Target: cytochrome c oxidase assembly factor 5 from Mucoromycota.

Target sequence: MPSSCKEIRQELIDCMLKSKCVLKGNTIKECFQSEHKDDVPEECHSIRKSFAECRRGMIDPRMRFRGNKTQ

Starting nanobody, numbered sequentially along the chain: QVQLVESGGGVVQPGRSLRLSCAASGFTSGYYLNGWYRQAPGKQRELVASIISGVDATNYADSVKGRFTISRDNSKNTMYLQMNSLKPEDTAVYYCARLNVFGSSDAEGAPYWGQGTQVTVSS

Structure prediction before any mutation:
Amino acid sequence: MPSSCKEIRQELIDCMLKSKCVLKGNTIKECFQSEHKDDVPEECHSIRKSFAECRRGMIDPRMRFRGNKTQ
Amino acid sequence: QVQLVESGGGVVQPGRSLRLSCAASGFTSGYYLNGWYRQAPGKQRELVASIISGVDATNYADSVKGRFTISRDNSKNTMYLQMNSLKPEDTAVYYCARLNVFGSSDAEGAPYWGQGTQVTVSS
Repeated sequence: MPSSCKEIRQELIDCMLKSKCVLKGNTIKECFQSEHKDDVPEECHSIRKSFAECRRGMIDPRMRFRGNKTQ
Repeated sequence: QVQLVESGGGVVQPGRSLRLSCAASGFTSGYYLNGWYRQAPGKQRELVASIISGVDATNYADSVKGRFTISRDNSKNTMYLQMNSLKPEDTAVYYCARLNVFGSSDAEGAPYWGQGTQVTVSS
């Protein structure tokens, strides 16, 4: 995984730019609110979770690279 | 100093066509939703068609699908709305708009708007 999370972020952007939610005139941030859930593909929600996990690993020093947590 | 300038409005008979243009200037690089909205007297402004910069994804209101086509000329930073088979209910002021999809505008992600161009379809 990229250490800067840039690749996951770009995957999220690419997914969201094709979504009905963004095309209807909402920002990417607005599209993750619950009222827009049906207009955002499930794939985009999964990428968002992966992006959040990547960011948490960069900010929280207890989040270790590849398999070093508690092993 | 961002600017959006609409043109191409007018008065036409039902069944005829018009092509609207929206020239954009002063915008920084980024991912923008480019939209055509319309507002008839006494009604709320509604999204008619949209296209995202750098991706060929489009969206249309159900009332205009099959009749209207949105497109962009990236070399001129201009978008177009081709309006075919016009009906009296298409009568409205048409606005072009740009929204940064990350919401980095000064007003909580509000779109930038042009001044509008009148389209009148009279029988």

Nothing here is measured in the lab: the structures are predicted, and each effect is judged by how the model rates the interface.

## Mutant 1: Leu33Tyr

Leu33, in the binder's CDR1, rests against target Leu23 and Gly25. With tyrosine in its place, predicted affinity rises, and this mutant becomes the parent sequence.

Tyr33 keeps both contacts and adds target Lys24. Elsewhere, binder Ile52 picks up target Val22, while binder Leu47 and Leu99 lose target Lys24 and Gly25, respectively. The broad ring probably covers the end of this target helix better than leucine does.

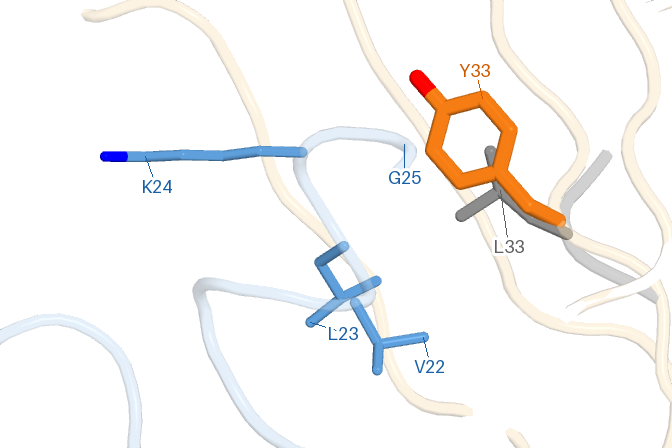
Leu33Tyr, with the old side chain in gray, the new one in orange, and target Val22, Leu23, Lys24 and Gly25 in blue. Dashes in these pictures mark polar contacts in a single prediction; the text follows the consensus of the predictions, so the two can differ.

## Mutant 2: Gly103Leu

Gly103 in CDR3 only grazes target Thr27. Giving it a leucine side chain brings a predicted loss, so the parent sequence stands.

Leu103 makes no more of Thr27 than glycine does, and binder Val101 loses its packing against target Ile28. The loop may need glycine's flexibility or small size to seat its neighbors.

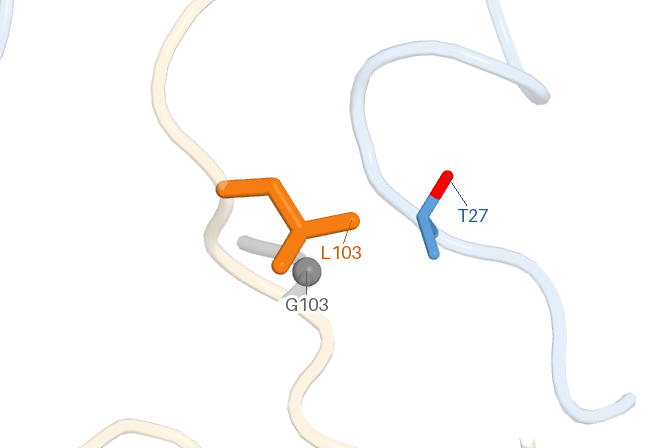
Gly103Leu beside target Thr27, with the old binder laid onto the new pose.

## Mutant 3: Thr58Ile

Thr58 in CDR2 has only marginal contact with target Leu23. Predicted binding is essentially unchanged with isoleucine, and the mutation is not kept.

Ile58 stays just as peripheral, although binder Leu99 regains target Gly25. Extra hydrophobicity likely offers little where the side chain hardly meets the target.

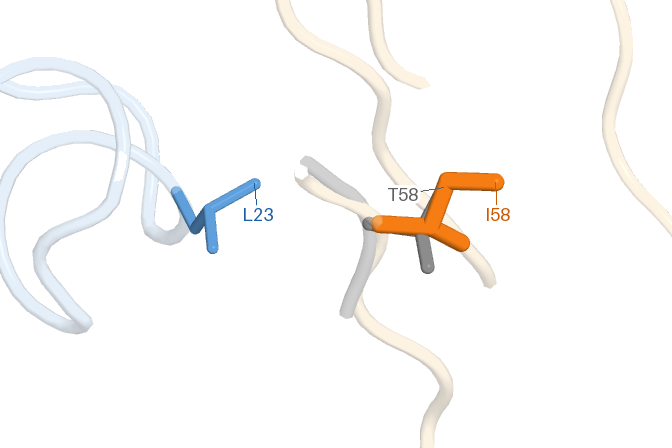
Thr58Ile near target Leu23.

## Mutant 4: Tyr33Ile

Isoleucine replaces the CDR1 tyrosine that lies across target Leu23, Lys24 and Gly25. The mutant scores below the parent sequence, and Tyr33 stays.

The model cannot place this binder reliably, so there are no new contacts to read. Since leucine also ranks below tyrosine, a flat ring seems to suit this spot better than a branched aliphatic side chain.

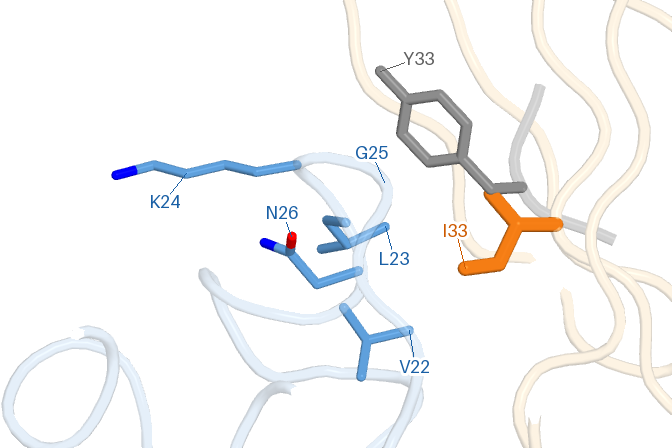
Tyr33Ile with the target stretch from Val22 to Asn26.

## Mutant 5: Phe102Leu

Phe102 in CDR3 sits against target Ile13 and Ile28. Changing it to leucine gives a predicted gain, and Leu102 joins Tyr33 in the parent sequence.

Leu102 retains only Ile13, while binder Leu99 recovers target Gly25. The smaller hydrophobic side chain may let CDR3 settle more comfortably. The contacts alone do not explain the gain, since the same Gly25 contact returns in Thr58Ile without benefit.

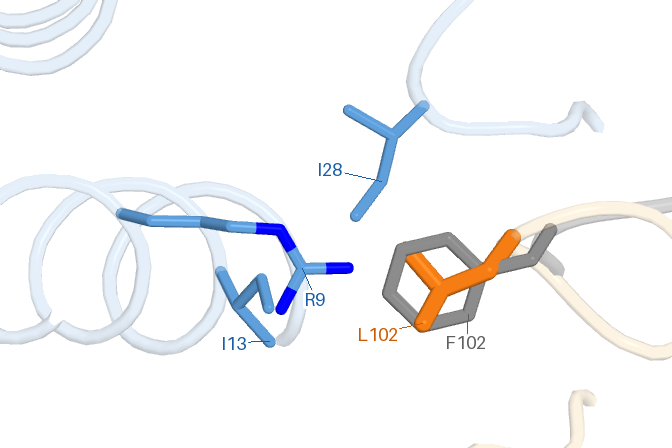
Phe102Leu with target Arg9, Ile13 and Ile28.

## Mutant 6: Leu99Arg/Pro111Arg

Two CDR3 residues become arginine: Leu99, which lies along the target loop of Gly25, Asn26 and Thr27, and Pro111, which has no consistent partner. The pair ranks level with the parent sequence and is not carried forward.

Both arginines hydrogen bond to the backbone of target Gly25. Arg99 also keeps Thr27 and forms a salt bridge with target Glu30, and binder Leu102 reaches target Ile28. The new polar bonds may only repay the lost leucine packing and the cost of drawing charged groups out of water.

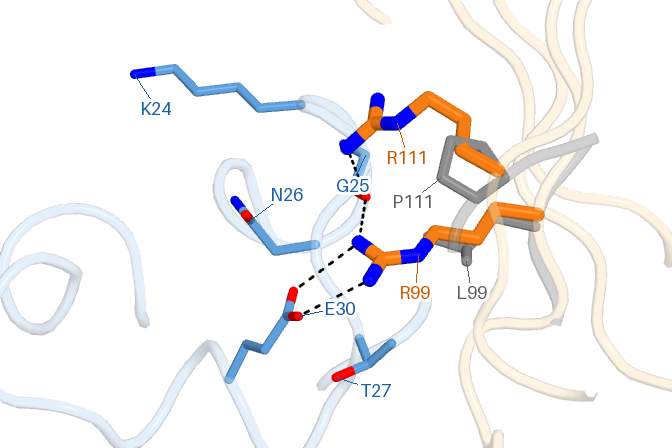
Leu99Arg/Pro111Arg with target Lys24, Gly25, Asn26, Thr27 and Glu30.

## Mutant 7: Gly103Leu

Gly103, still just brushing target Thr27, is again changed to leucine, this time next to binder Leu102. Predicted affinity falls, and glycine is retained.

Leu103 gains no real contact, and binder Leu99 slips off target Gly25. The same result in two backgrounds supports the idea that bulk here disturbs the rest of CDR3.

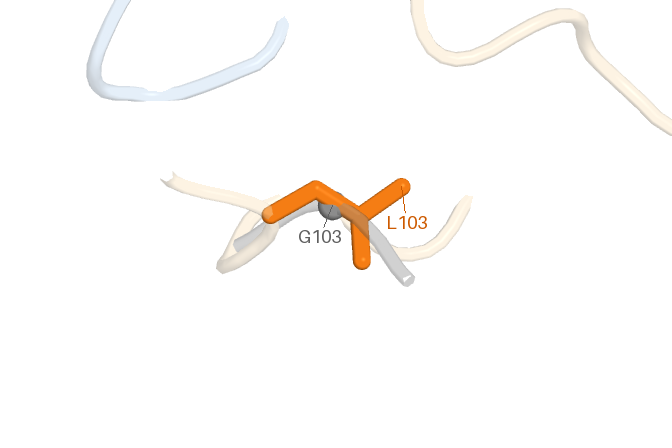
Gly103Leu, with no target residue close enough to be drawn.

## Mutant 8: Tyr33Phe/Asp106Ser

Tyr33 in CDR1, which covers target Leu23, Lys24 and Gly25, loses its hydroxyl. Asp106 in CDR3, which makes no lasting target contact, becomes serine. Predicted binding is improved, and both mutations enter the parent sequence.

Phe33 covers the same residues, so the hydroxyl appears dispensable. Ser106 remains off the target, but nearby binder Ser104 gains a backbone hydrogen bond to target Lys29. A less polar ring, a subtly reshaped CDR3 or both could be responsible, as neither mutation is tested alone.

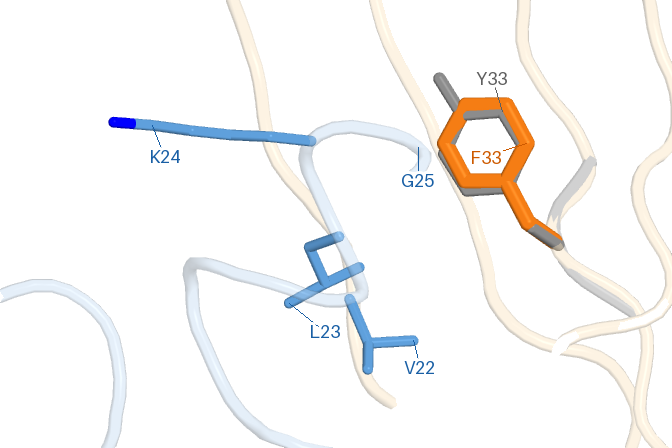
Tyr33Phe with target Val22, Leu23, Lys24 and Gly25.

## Mutant 9: Asn100Gln

Asn100 in CDR3, at the fringe of target Thr27, is lengthened to glutamine. The mutant scores about the same as the parent sequence and is set aside.

Gln100 remains at the fringe. Binder Val101 loses its packing on target Ile28, and binder Ser104 its bond to target Lys29. The contacts do not explain why these losses cost so little.

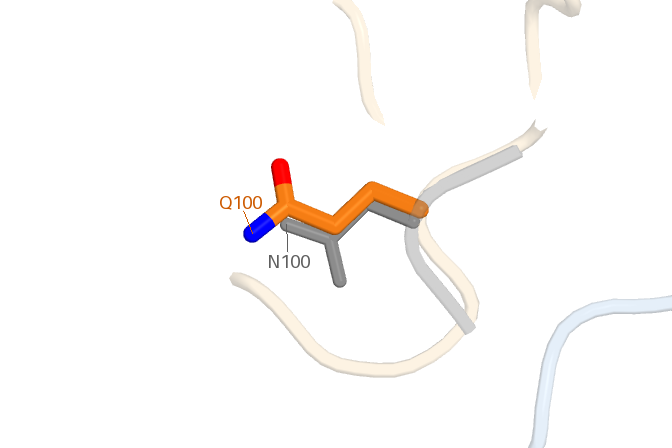
Asn100Gln, with no target residue near enough to be shown.

## Mutant 10: Asn59Trp

Asn59 in CDR2 leans on target Leu23. Tryptophan here leaves predicted affinity about where it is, so the parent sequence keeps asparagine.

Trp59 spans target Leu23 and Lys24. This position probably lies at an open edge of the interface, where a large ring fits but adds little.

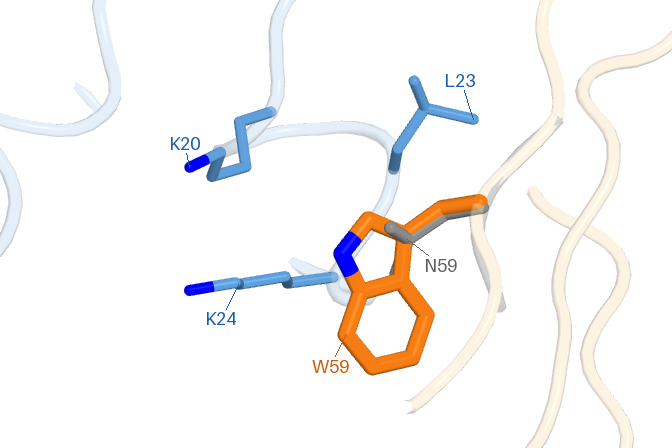
Asn59Trp with target Lys20, Leu23 and Lys24.

## Mutant 11: Val101His/Ser104Glu

Both mutations fall in CDR3. Val101 nestles against target Val22 and Ile28 and shares a backbone-to-backbone hydrogen bond with Ile28, while Ser104 has its backbone bond to target Lys29. The result is a large predicted loss, and the pair is dropped.

No trustworthy binding pose emerges. A bigger, polar histidine could fit poorly in valine's hydrophobic site, but this mutant cannot separate that effect from the glutamate's.

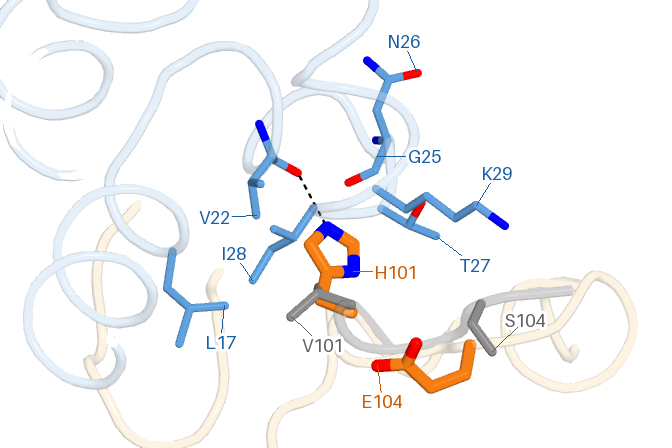
Val101His/Ser104Glu with target Leu17, Val22 and the stretch from Gly25 to Lys29.

## Mutant 12: Asn59Glu/Ser104Glu

Glutamate replaces both CDR2 Asn59, which touches target Leu23, and CDR3 Ser104, which bonds to target Lys29. Predicted binding is effectively unchanged, and neither mutation is adopted.

Both contacts persist, as is reasonable at 104 for a bond made through the backbone, and neither glutamate forms a salt bridge. Because Glu104 is tolerated here, Val101His is the likelier cause of the previous mutant's large loss.

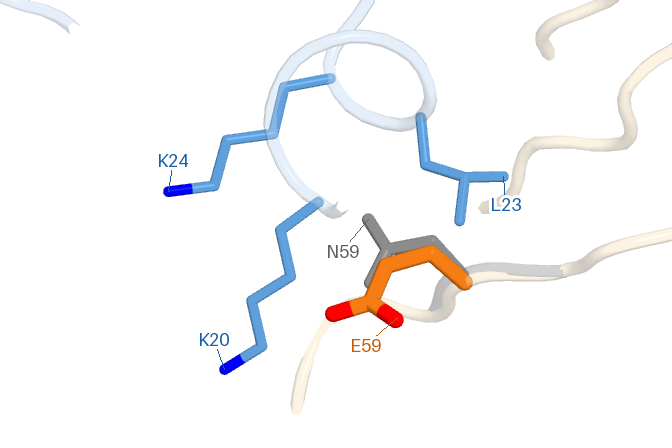
Asn59Glu with target Lys20, Leu23 and Lys24.

## Mutant 13: Leu99Glu/Gly109Ala

In CDR3, Leu99 lines target Gly25, Asn26 and Thr27, and Gly109 skims Thr27. With glutamate and alanine in their places, the design ranks worse and is not kept.

Glu99 gives up the leucine's packing and sits close to target Glu30. Ala109 has no stable contact, and binder Ser104 loses its bond to target Lys29. Repulsion between the glutamates is a plausible cause, consistent with arginine being tolerated at 99, though the alanine may contribute.

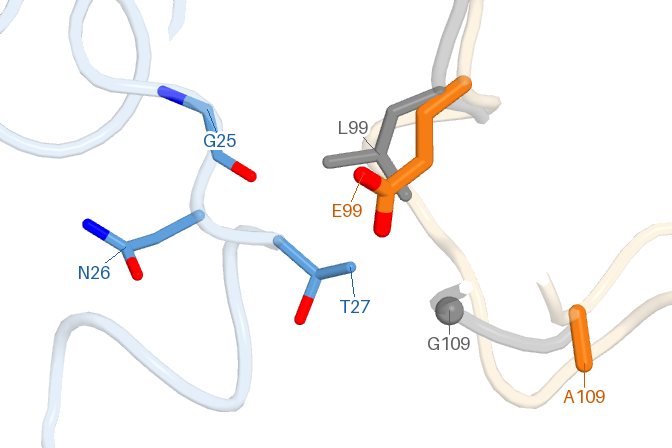
Leu99Glu/Gly109Ala with target Gly25, Asn26 and Thr27.

## Mutant 14: Val101Met

Methionine replaces the CDR3 valine that packs against target Val22 and Ile28 and bonds to the Ile28 backbone. Predicted binding is reduced, so Val101 remains.

Met101 preserves these interactions and extends to target Leu17, but binder Val55 loses its own contact with Leu17. The longer side chain may crowd CDR2 away, suggesting that size matters here as well as hydrophobicity.

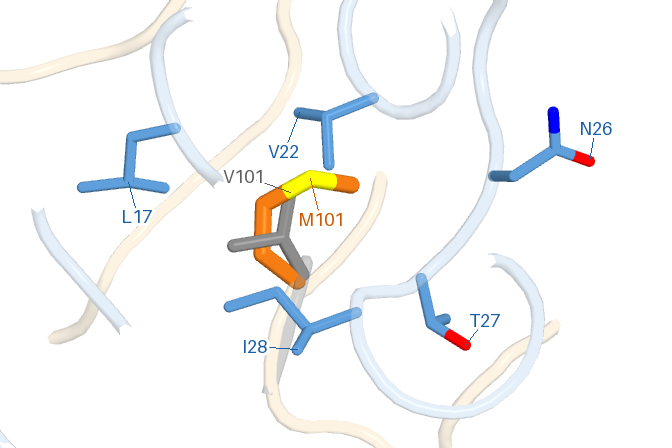
Val101Met with target Leu17, Val22, Asn26, Thr27 and Ile28.

## Mutant 15: Gly109Lys

Gly109 in CDR3, in glancing contact with target Thr27, becomes lysine. There is no clear predicted gain or loss, and the parent sequence stays as it is.

Lys109 lies against target Glu30 without forming a salt bridge, and the bond between binder Ser104 and target Lys29 disappears. These changes may cancel, or both may be minor.

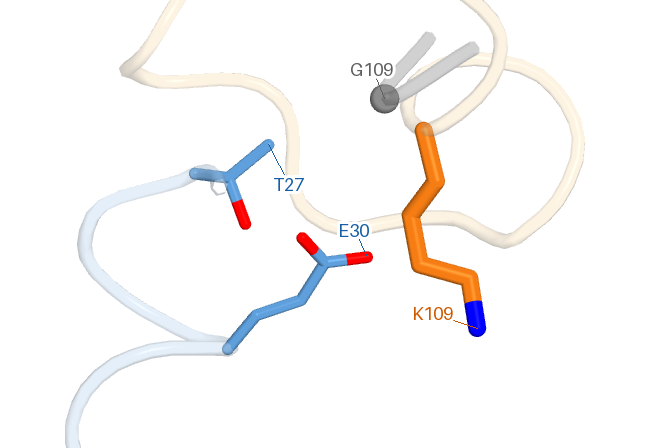
Gly109Lys with target Thr27 and Glu30.

## Mutant 16: Ile51Leu

Ile51 in CDR2 scarcely reaches target Leu23. The leucine mutant scores on a par with the parent sequence and is not taken forward.

Leu51 is equally marginal. A conservative swap with so little target contact probably leaves the binding surface much the same.

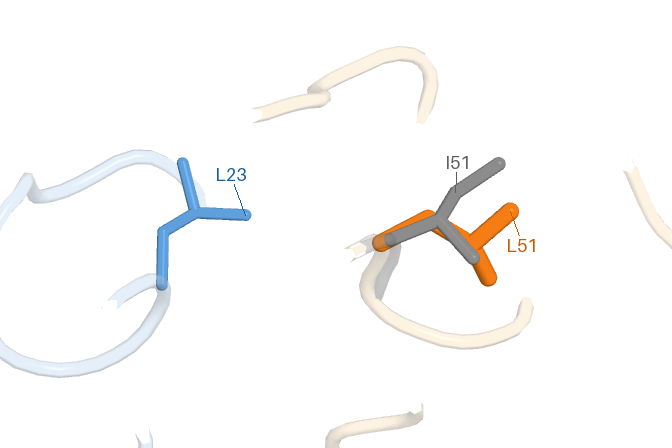
Ile51Leu near target Leu23.

## Final design

The best design is mutant 8, which differs from the start by Leu33Phe/Phe102Leu/Asp106Ser. It ranks far better than the starting nanobody, and its interface is predicted with moderate confidence.

Final sequence: QVQLVESGGGVVQPGRSLRLSCAASGFTSGYYFNGWYRQAPGKQRELVASIISGVDATNYADSVKGRFTISRDNSKNTMYLQMNSLKPEDTAVYYCARLNVLGSSSAEGAPYWGQGTQVTVSS

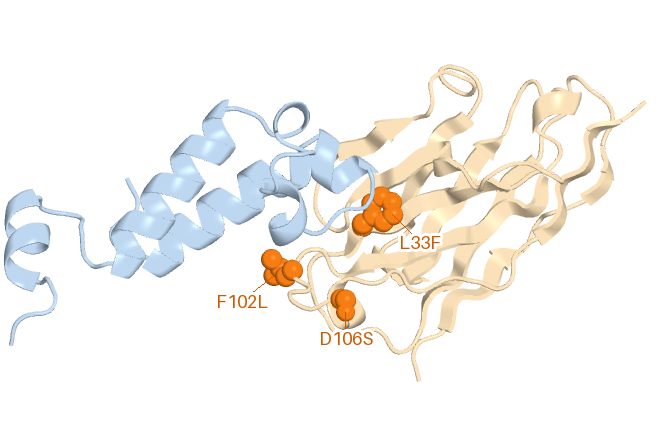
The final complex, with the target in pale blue, the binder in pale orange, and the side chains that differ from the start as orange spheres.

## What this target wants from a binder

The predictions favor close-fitting hydrophobic cover over the target's helical residues Ile13, Leu17, Val22, Leu23 and Ile28, extending onto the loop from Gly25 to Thr27.

In CDR1, they favor an aromatic ring at position 33, lying over target Leu23, Lys24 and Gly25. In CDR3, they favor a compact valine at 101, which meets target Val22 and Ile28 and pairs with the Ile28 backbone. Leucine is preferred to phenylalanine at 102, against target Ile13, and glycine to leucine at 103. Binder Leu99 covers the target loop, and arginine there does about as well when accompanied by Arg111. Ser106 is supported only together with Phe33.

Several binder residues carry contacts but are never mutated, so their best side chains remain unknown. Tyr31 hydrogen bonds to target Gln10 and rests on Ile13 and Leu17, and Ser50 bonds to the backbone of target Leu23. Ile52, Val55 and Ala57 together cover target Leu17, Lys18, Val22 and Leu23, while framework Leu47 again meets target Lys24 in the final model.

The predictions argue against isoleucine at binder position 33, a longer side chain at 101 and bulk at 103. Evidence from paired mutations also disfavors histidine at 101 and a negative charge at 99, near target Glu30. The substitutions tried at 51, 58, 59 and 100, and lysine at 109, make little difference. Added contacts alone do not reliably raise predicted affinity: the fit of the side chains at the hydrophobic center appears to count for more.